# A nanobody against Bordetella pertussis thymidylate kinase

The binder covered a helical stretch of thymidylate kinase from Bordetella pertussis, together with a neighbouring loop and the segment near the N-terminus. This surface mixed small and hydrophobic side chains with charged ones. All structures and binding outcomes here were computed, not measured.

Target sequence: MTPRGRFITLEGVDGAGKSTHTAWMVQALRDLGLTVLATREPGGTPVGEKLRELLLSEPMALETETLLMFAARCEHVREVIAPALARGEWVVCDRFTDASYAYQGGGRQLGAARVAALEQWVHPDLQPDRTWLFDVPLDVARARLARSRQLDRFEREEDAFFERTRAAYHERARSSDGRIRIIDSSRPLEVVRAQLDSEVRELVAQAA

Starting nanobody (VHH, 112 residues): EVQLVESGGGLVQAGGSLRLSCVASGITIKNAFMAWYRQPPGNERDWVATILGSGTHYADSVKGRFTVSRDNAKNTLYLQMNSLEPEDTATYYCWDWLTNIWGQGTLVTVSS

Numbering ran sequentially along each chain, without an antibody scheme. Every change was made in the binder and compared with the template, meaning the best design up to that round.

## The helix face and its edges

Round 1 changed phenylalanine 33 to histidine in CDR1 and serine 54 to arginine in CDR2. Phe33 had packed against the target's Ala82, Leu85, Ala86 and Leu126, while Ser54 grazed Arg78. Under these changes, predicted binding was far worse. No reliable pose emerged. A polar ring on a hydrophobic patch, or a positive charge beside Arg78, could have been responsible.

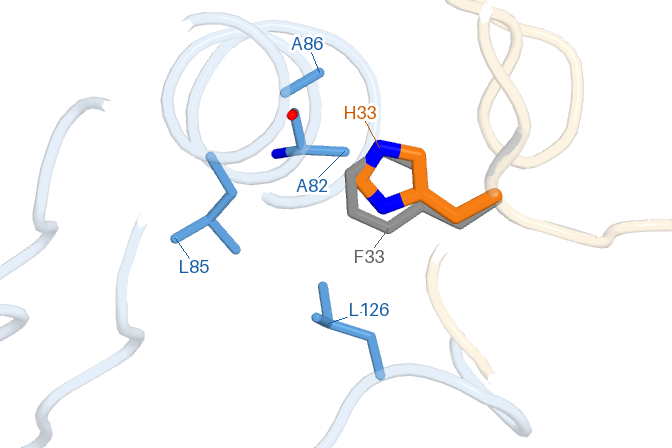
Phenylalanine 33 to histidine near target Ala82, Leu85, Ala86 and Leu126, with the old side chain gray, the new one orange and target residues blue. Here and below, any dashes link polar atoms that lie close in one sampled model; the text goes by what most predictions agree on, which may be fewer bonds.

Round 2 changed asparagine 100 to aspartate in CDR3, where Asn100 had only brushed the target's Arg4. Against the template, the variant was computed to be much worse, and its placement was uncertain. An acid near an arginine would ordinarily look attractive, so the contacts did not explain this.

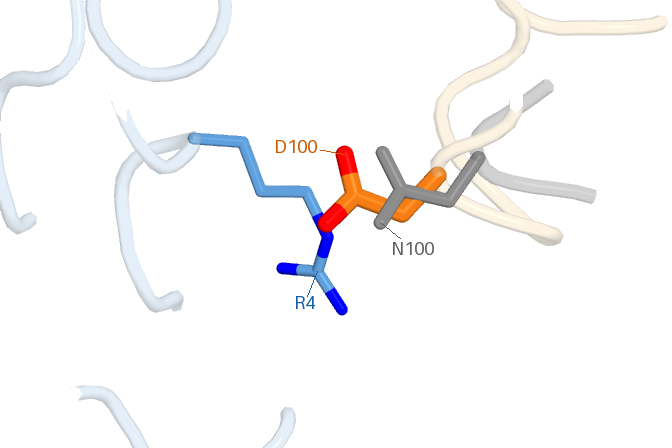
Asparagine 100 to aspartate beside target Arg4.

Round 3 changed serine 54 to alanine and glycine 55 to valine. Both had lightly touched the target's Arg78, and Gly55 also Glu79. The modelled interface fell far below the template's, with no dependable pose. Glycine permits backbone angles that valine resists, so the CDR2 turn may have been strained, although the lost serine hydroxyl could also have mattered.

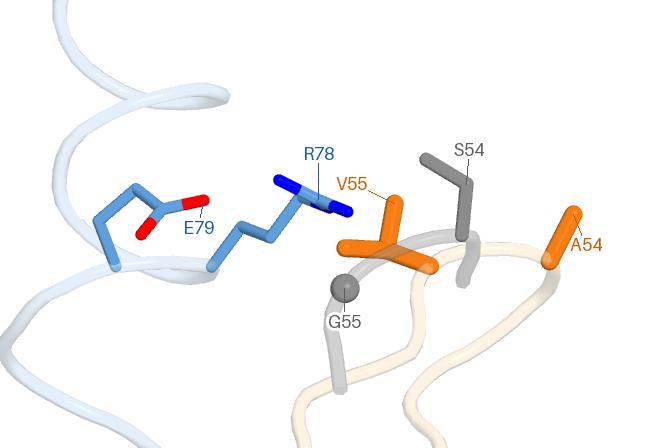
Serine 54 to alanine and glycine 55 to valine near target Arg78 and Glu79.

Round 4 changed alanine 35 to lysine and leucine 52 to tryptophan. Ala35 had just reached the target's Ala86, and Leu52 in CDR2 had rested on Val77, Arg78 and Ala82. With this pair, binding was expected to be much weaker. The binder found no settled position. Both replacements added bulk, and crowding or a buried lysine charge was a plausible cause.

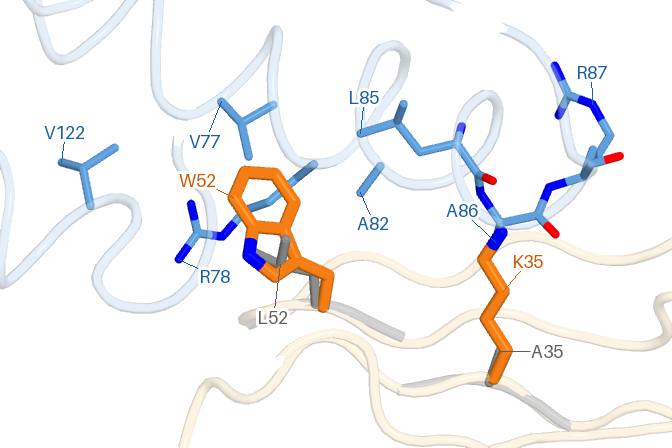
Alanine 35 to lysine and leucine 52 to tryptophan near target Val77, Arg78, Ala82 and Ala86.

Round 5 changed serine 54 to alanine and asparagine 100 to tyrosine, at positions that had made glancing contact with the target's Arg78 and Arg4, respectively. The prediction put the variant far behind the template and gave no trustworthy pose. Such light contacts did not account for the loss, and neither change was tested alone.

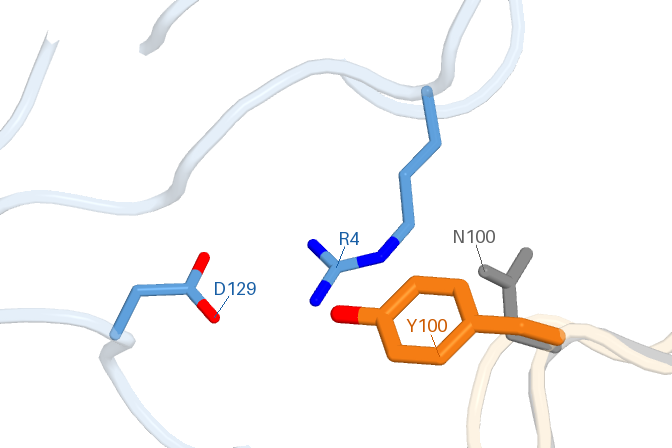
Asparagine 100 to tyrosine near target Arg4 and Asp129.

Round 6 changed asparagine 31 to serine in CDR1 and leucine 52 to phenylalanine. Asn31 had no consistent target contact, while Leu52 lay against Val77, Arg78 and Ala82. The modelled interface was better than the template's, and both changes were carried forward.

Phe52 kept the target's Val77 and Ala82, lost its packing on Arg78, and reached His123 and Leu126. Ser31 still made no regular contact. The flat ring may have bridged helix and loop better than leucine, without tryptophan's bulk, but the two changes could not be credited separately.

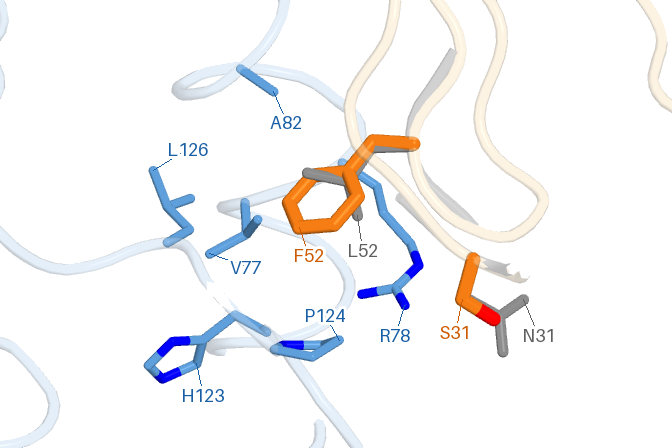
Asparagine 31 to serine and leucine 52 to phenylalanine near target Val77, Ala82, His123 and Leu126.

## CDR1 and the patch around target Ala82

Round 7 changed phenylalanine 33 to tyrosine and histidine 57 to threonine. Phe33 still covered the target's Ala82, Leu85, Ala86 and Leu126. His57 in CDR2 had hydrogen-bonded to the side chain and backbone of Glu79, and packed on Glu79 and Pro83. Under these changes, computed binding dropped sharply, and no convincing pose remained. Tyrosine may have buried an unpartnered hydroxyl, and threonine may have been too short to reach Glu79.

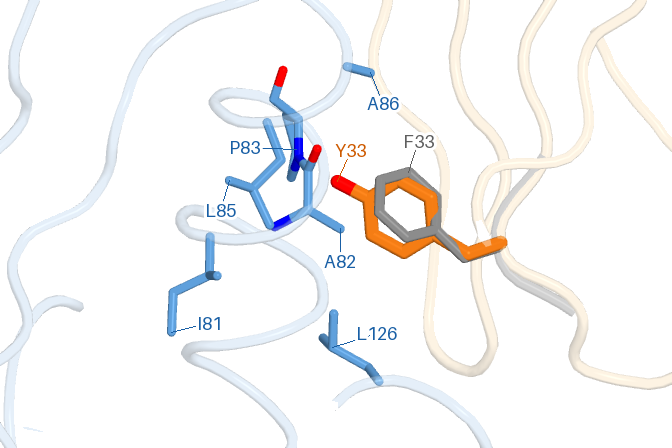
Phenylalanine 33 to tyrosine near target Ala82, Leu85, Ala86 and Leu126.

Round 8 changed phenylalanine 33 to tyrosine and glycine 53 to aspartate. Phe33 had occupied the same hydrophobic patch, and Gly53 had skimmed the target's Arg78. Compared with the template, the variant was predicted to be far worse. Without a reliable pose, there was no evidence of a salt bridge to Arg78. Either the added hydroxyl or a less flexible CDR2 could have interfered.

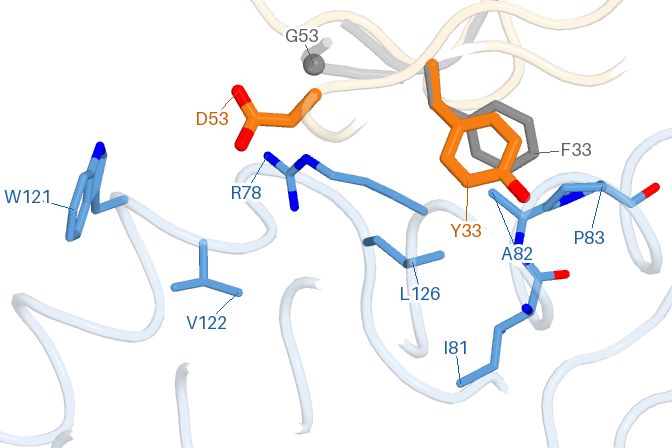
Phenylalanine 33 to tyrosine and glycine 53 to aspartate near target Arg78, Ala82 and Leu126.

Round 9 changed phenylalanine 33 to tyrosine and threonine 50 to serine. Both old residues had packed on the target's Ala86, with Phe33 also covering Ala82, Leu85 and Leu126. The computed interface was much poorer than the template's, and the pose was unresolved. Tyr33 had now fared badly with three different partners, which cast suspicion on its hydroxyl, though losing the methyl of Thr50 may also have hurt.

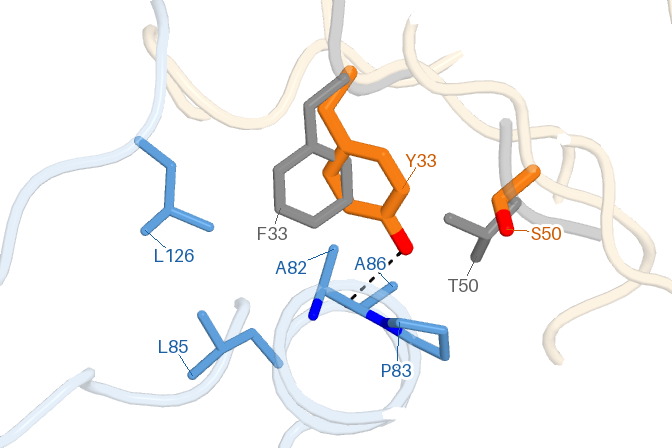
Phenylalanine 33 to tyrosine and threonine 50 to serine near target Ala82, Leu85 and Ala86.

Round 10 changed phenylalanine 33 to arginine and leucine 98 to lysine. Phe33 had sat on the hydrophobic patch, and Leu98 in CDR3 against the target's Asp125. With these changes, binding was expected to be far weaker. No credible pose appeared. Lysine might have complemented Asp125, but burying arginine among alanines and leucines was probably costly.

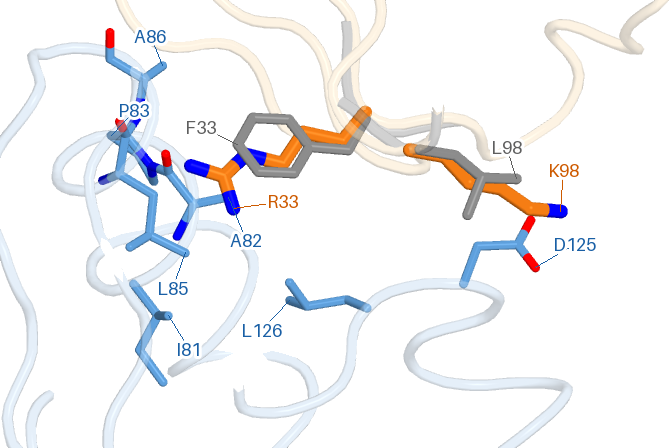
Phenylalanine 33 to arginine and leucine 98 to lysine near target Ala82, Leu85, Asp125 and Leu126.

Round 11 changed phenylalanine 33 to isoleucine alone, replacing the ring that touched the target's Ala82, Leu85, Ala86 and Leu126. The variant was predicted to bind better than the template, and it became the new template.

Ile33 packed only on Ala82, but the surrounding contacts shifted. The binder's Ser31 now packed on Pro124 and hydrogen-bonded to Asp125, and Phe52 gained packing on Arg78. Binder Trp47 lost its packing on Ala86, as did Phe52 on Leu126 and Leu98 on Asp125. A smaller side chain that remained hydrophobic may have let CDR1 settle closer to the target loop.

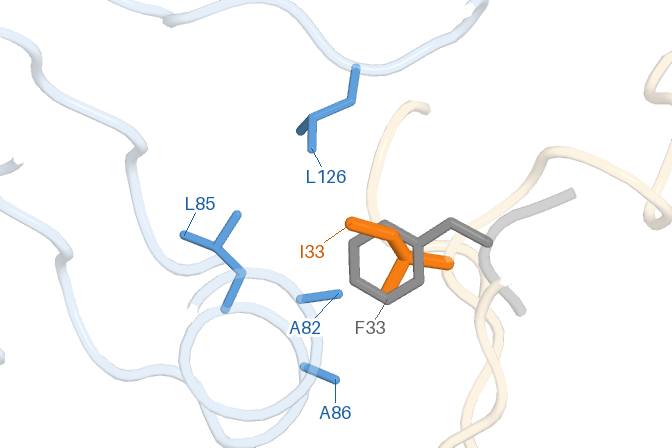
Phenylalanine 33 to isoleucine near target Ala82, Leu85, Ala86 and Leu126.

## CDR2 at target Glu79

Round 12 changed histidine 57 to phenylalanine. His57 had hydrogen-bonded to the target's Glu79 and packed on Glu79 and Pro83. The modelled interface was far worse than the template's. Phe57 retained the packing on Pro83 but lost both interactions with Glu79. A ring alone was apparently not enough, probably because the carboxylate needed a hydrogen-bond donor.

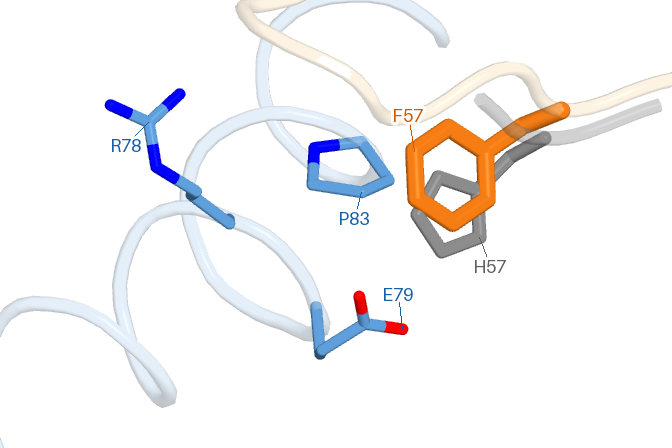
Histidine 57 to phenylalanine near target Arg78, Glu79 and Pro83.

## CDR3 and the target's N-terminal segment

Round 13 changed tryptophan 97 to serine and asparagine 100 to serine. Trp97 had packed on the target's Arg4, Phe7, Leu85 and Leu126, and hydrogen-bonded to the Gly5 backbone and, through its own backbone, to Arg4. Asn100 had packed on Arg4. Under these changes, predicted binding fell steeply, with no stable placement. Serine could hardly fill the indole's space, although the change at 100 may have contributed.

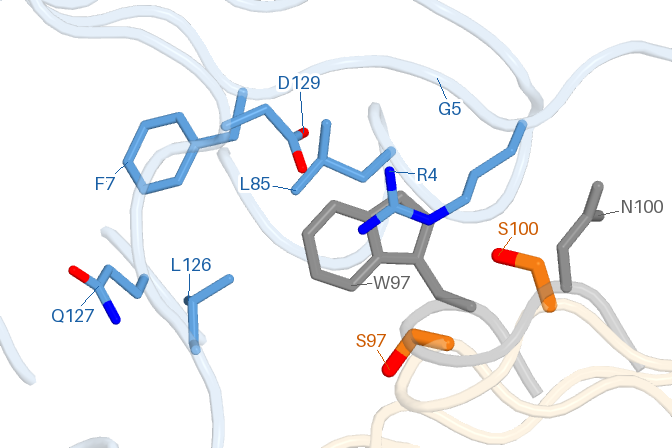
Tryptophan 97 and asparagine 100, each to serine, near target Arg4, Gly5, Phe7, Leu85 and Leu126.

Round 14 changed glycine 55 to serine and tryptophan 97 to arginine. Gly55 had grazed the target's Arg78 and Glu79, while Trp97 spanned from Arg4, Gly5 and Phe7 to Leu85 and Leu126. The variant was computed to be much worse than the template and lacked a dependable pose. Arginine would have brought like charge beside Arg4 and into a hydrophobic site, and losing the glycine may have strained CDR2.

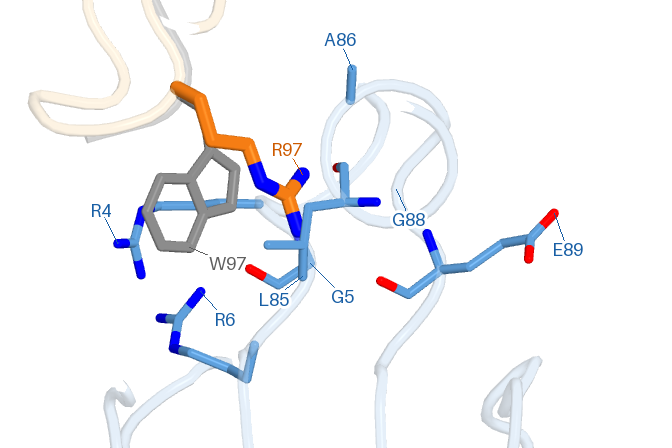
Tryptophan 97 to arginine near target Arg4, Gly5 and Leu85.

Round 15 changed leucine 98 to serine. By then, Leu98 only brushed the target's Arg4 and Asp125. The predicted interface was about equal to the template's, so leucine was kept. The Ser98 backbone hydrogen-bonded to Arg4, and the binder's Ser31 added packing on Asp125. The leucine side chain seemed to contribute little, and the new contacts brought no evident gain.

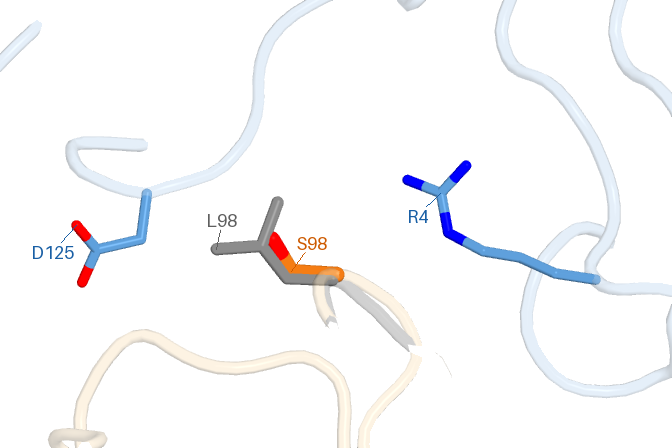
Leucine 98 to serine near target Arg4 and Asp125.

## CDR1 and CDR2 along the helix

Round 16 changed threonine 50 to tyrosine. Thr50, at the base of CDR2, had packed on the target's Ala86. With tyrosine there, binding was predicted to be far weaker, and no reliable pose was found. The large ring probably could not fit where a compact side chain had lain against the helix.

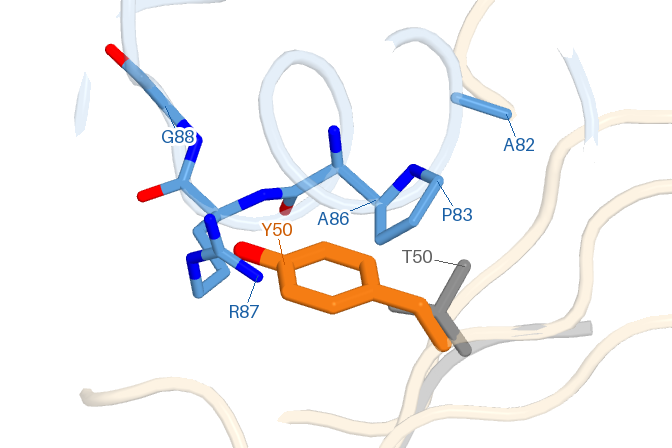
Threonine 50 to tyrosine near target Pro83, Ala86 and Arg87.

Round 17 changed isoleucine 33 to valine and phenylalanine 52 to leucine. Both had touched the target's Ala82, and Phe52 also Val77, Arg78 and His123. The variant was computed to be far worse than the template, with an uncertain pose. Leu52 had been compatible with Phe33 in the starting design, so shrinking both neighbours together may have left the patch underfilled.

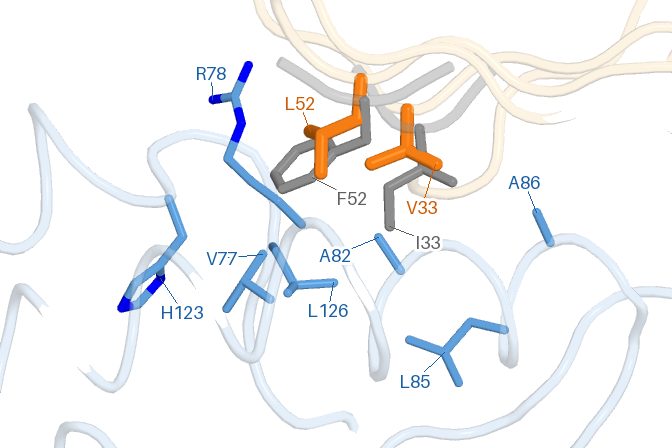
Isoleucine 33 to valine and phenylalanine 52 to leucine near target Val77, Arg78, Ala82 and His123.

## The whole interface

The best design was the template from round 11, carrying Ser31, Ile33 and Phe52. It was predicted to bind far better than the starting nanobody, with a confidently modelled interface.

Final sequence: EVQLVESGGGLVQAGGSLRLSCVASGITIKSAIMAWYRQPPGNERDWVATIFGSGTHYADSVKGRFTVSRDNAKNTLYLQMNSLEPEDTATYYCWDWLTNIWGQGTLVTVSS

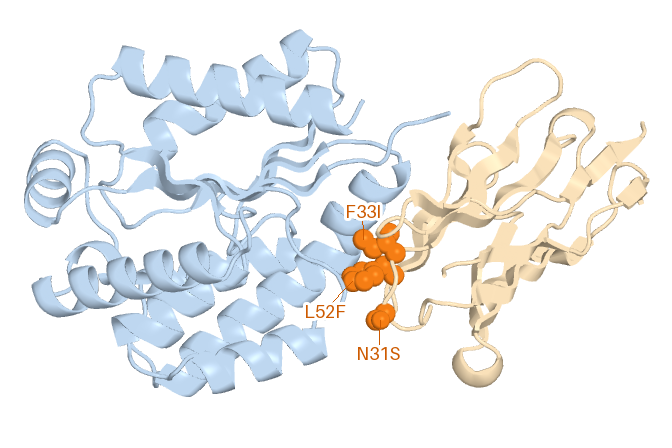
The final complex, with the target pale blue, the binder pale orange and side chains that differ from the start as orange spheres.

The predictions favoured closely fitted hydrophobic side chains over the target's Val77 and Ala82: isoleucine at binder position 33 and phenylalanine at 52, with a compact Thr50 against Ala86. Hydrogen-bonding side chains suited the acidic edges, with binder His57 at Glu79 and Ser31 at Asp125. Binder Trp97 linked the N-terminal segment to Leu85 and Leu126, while Trp95 and Asn100 packed on Arg4. Binder Tyr37 bonded to the Ala86 backbone and Trp47 packed on Arg87, though positions 37, 47 and 95 were never varied. Position 98 accepted leucine or serine.

The clearest changes to avoid, each disfavoured on its own in the predictions, were tyrosine at 50, phenylalanine at 57 and aspartate at 100. Paired changes also argued, less directly, against polar or charged residues at 33, shrinking 33 and 52 together, replacing Trp97, and altering the CDR2 turn from 53 to 55.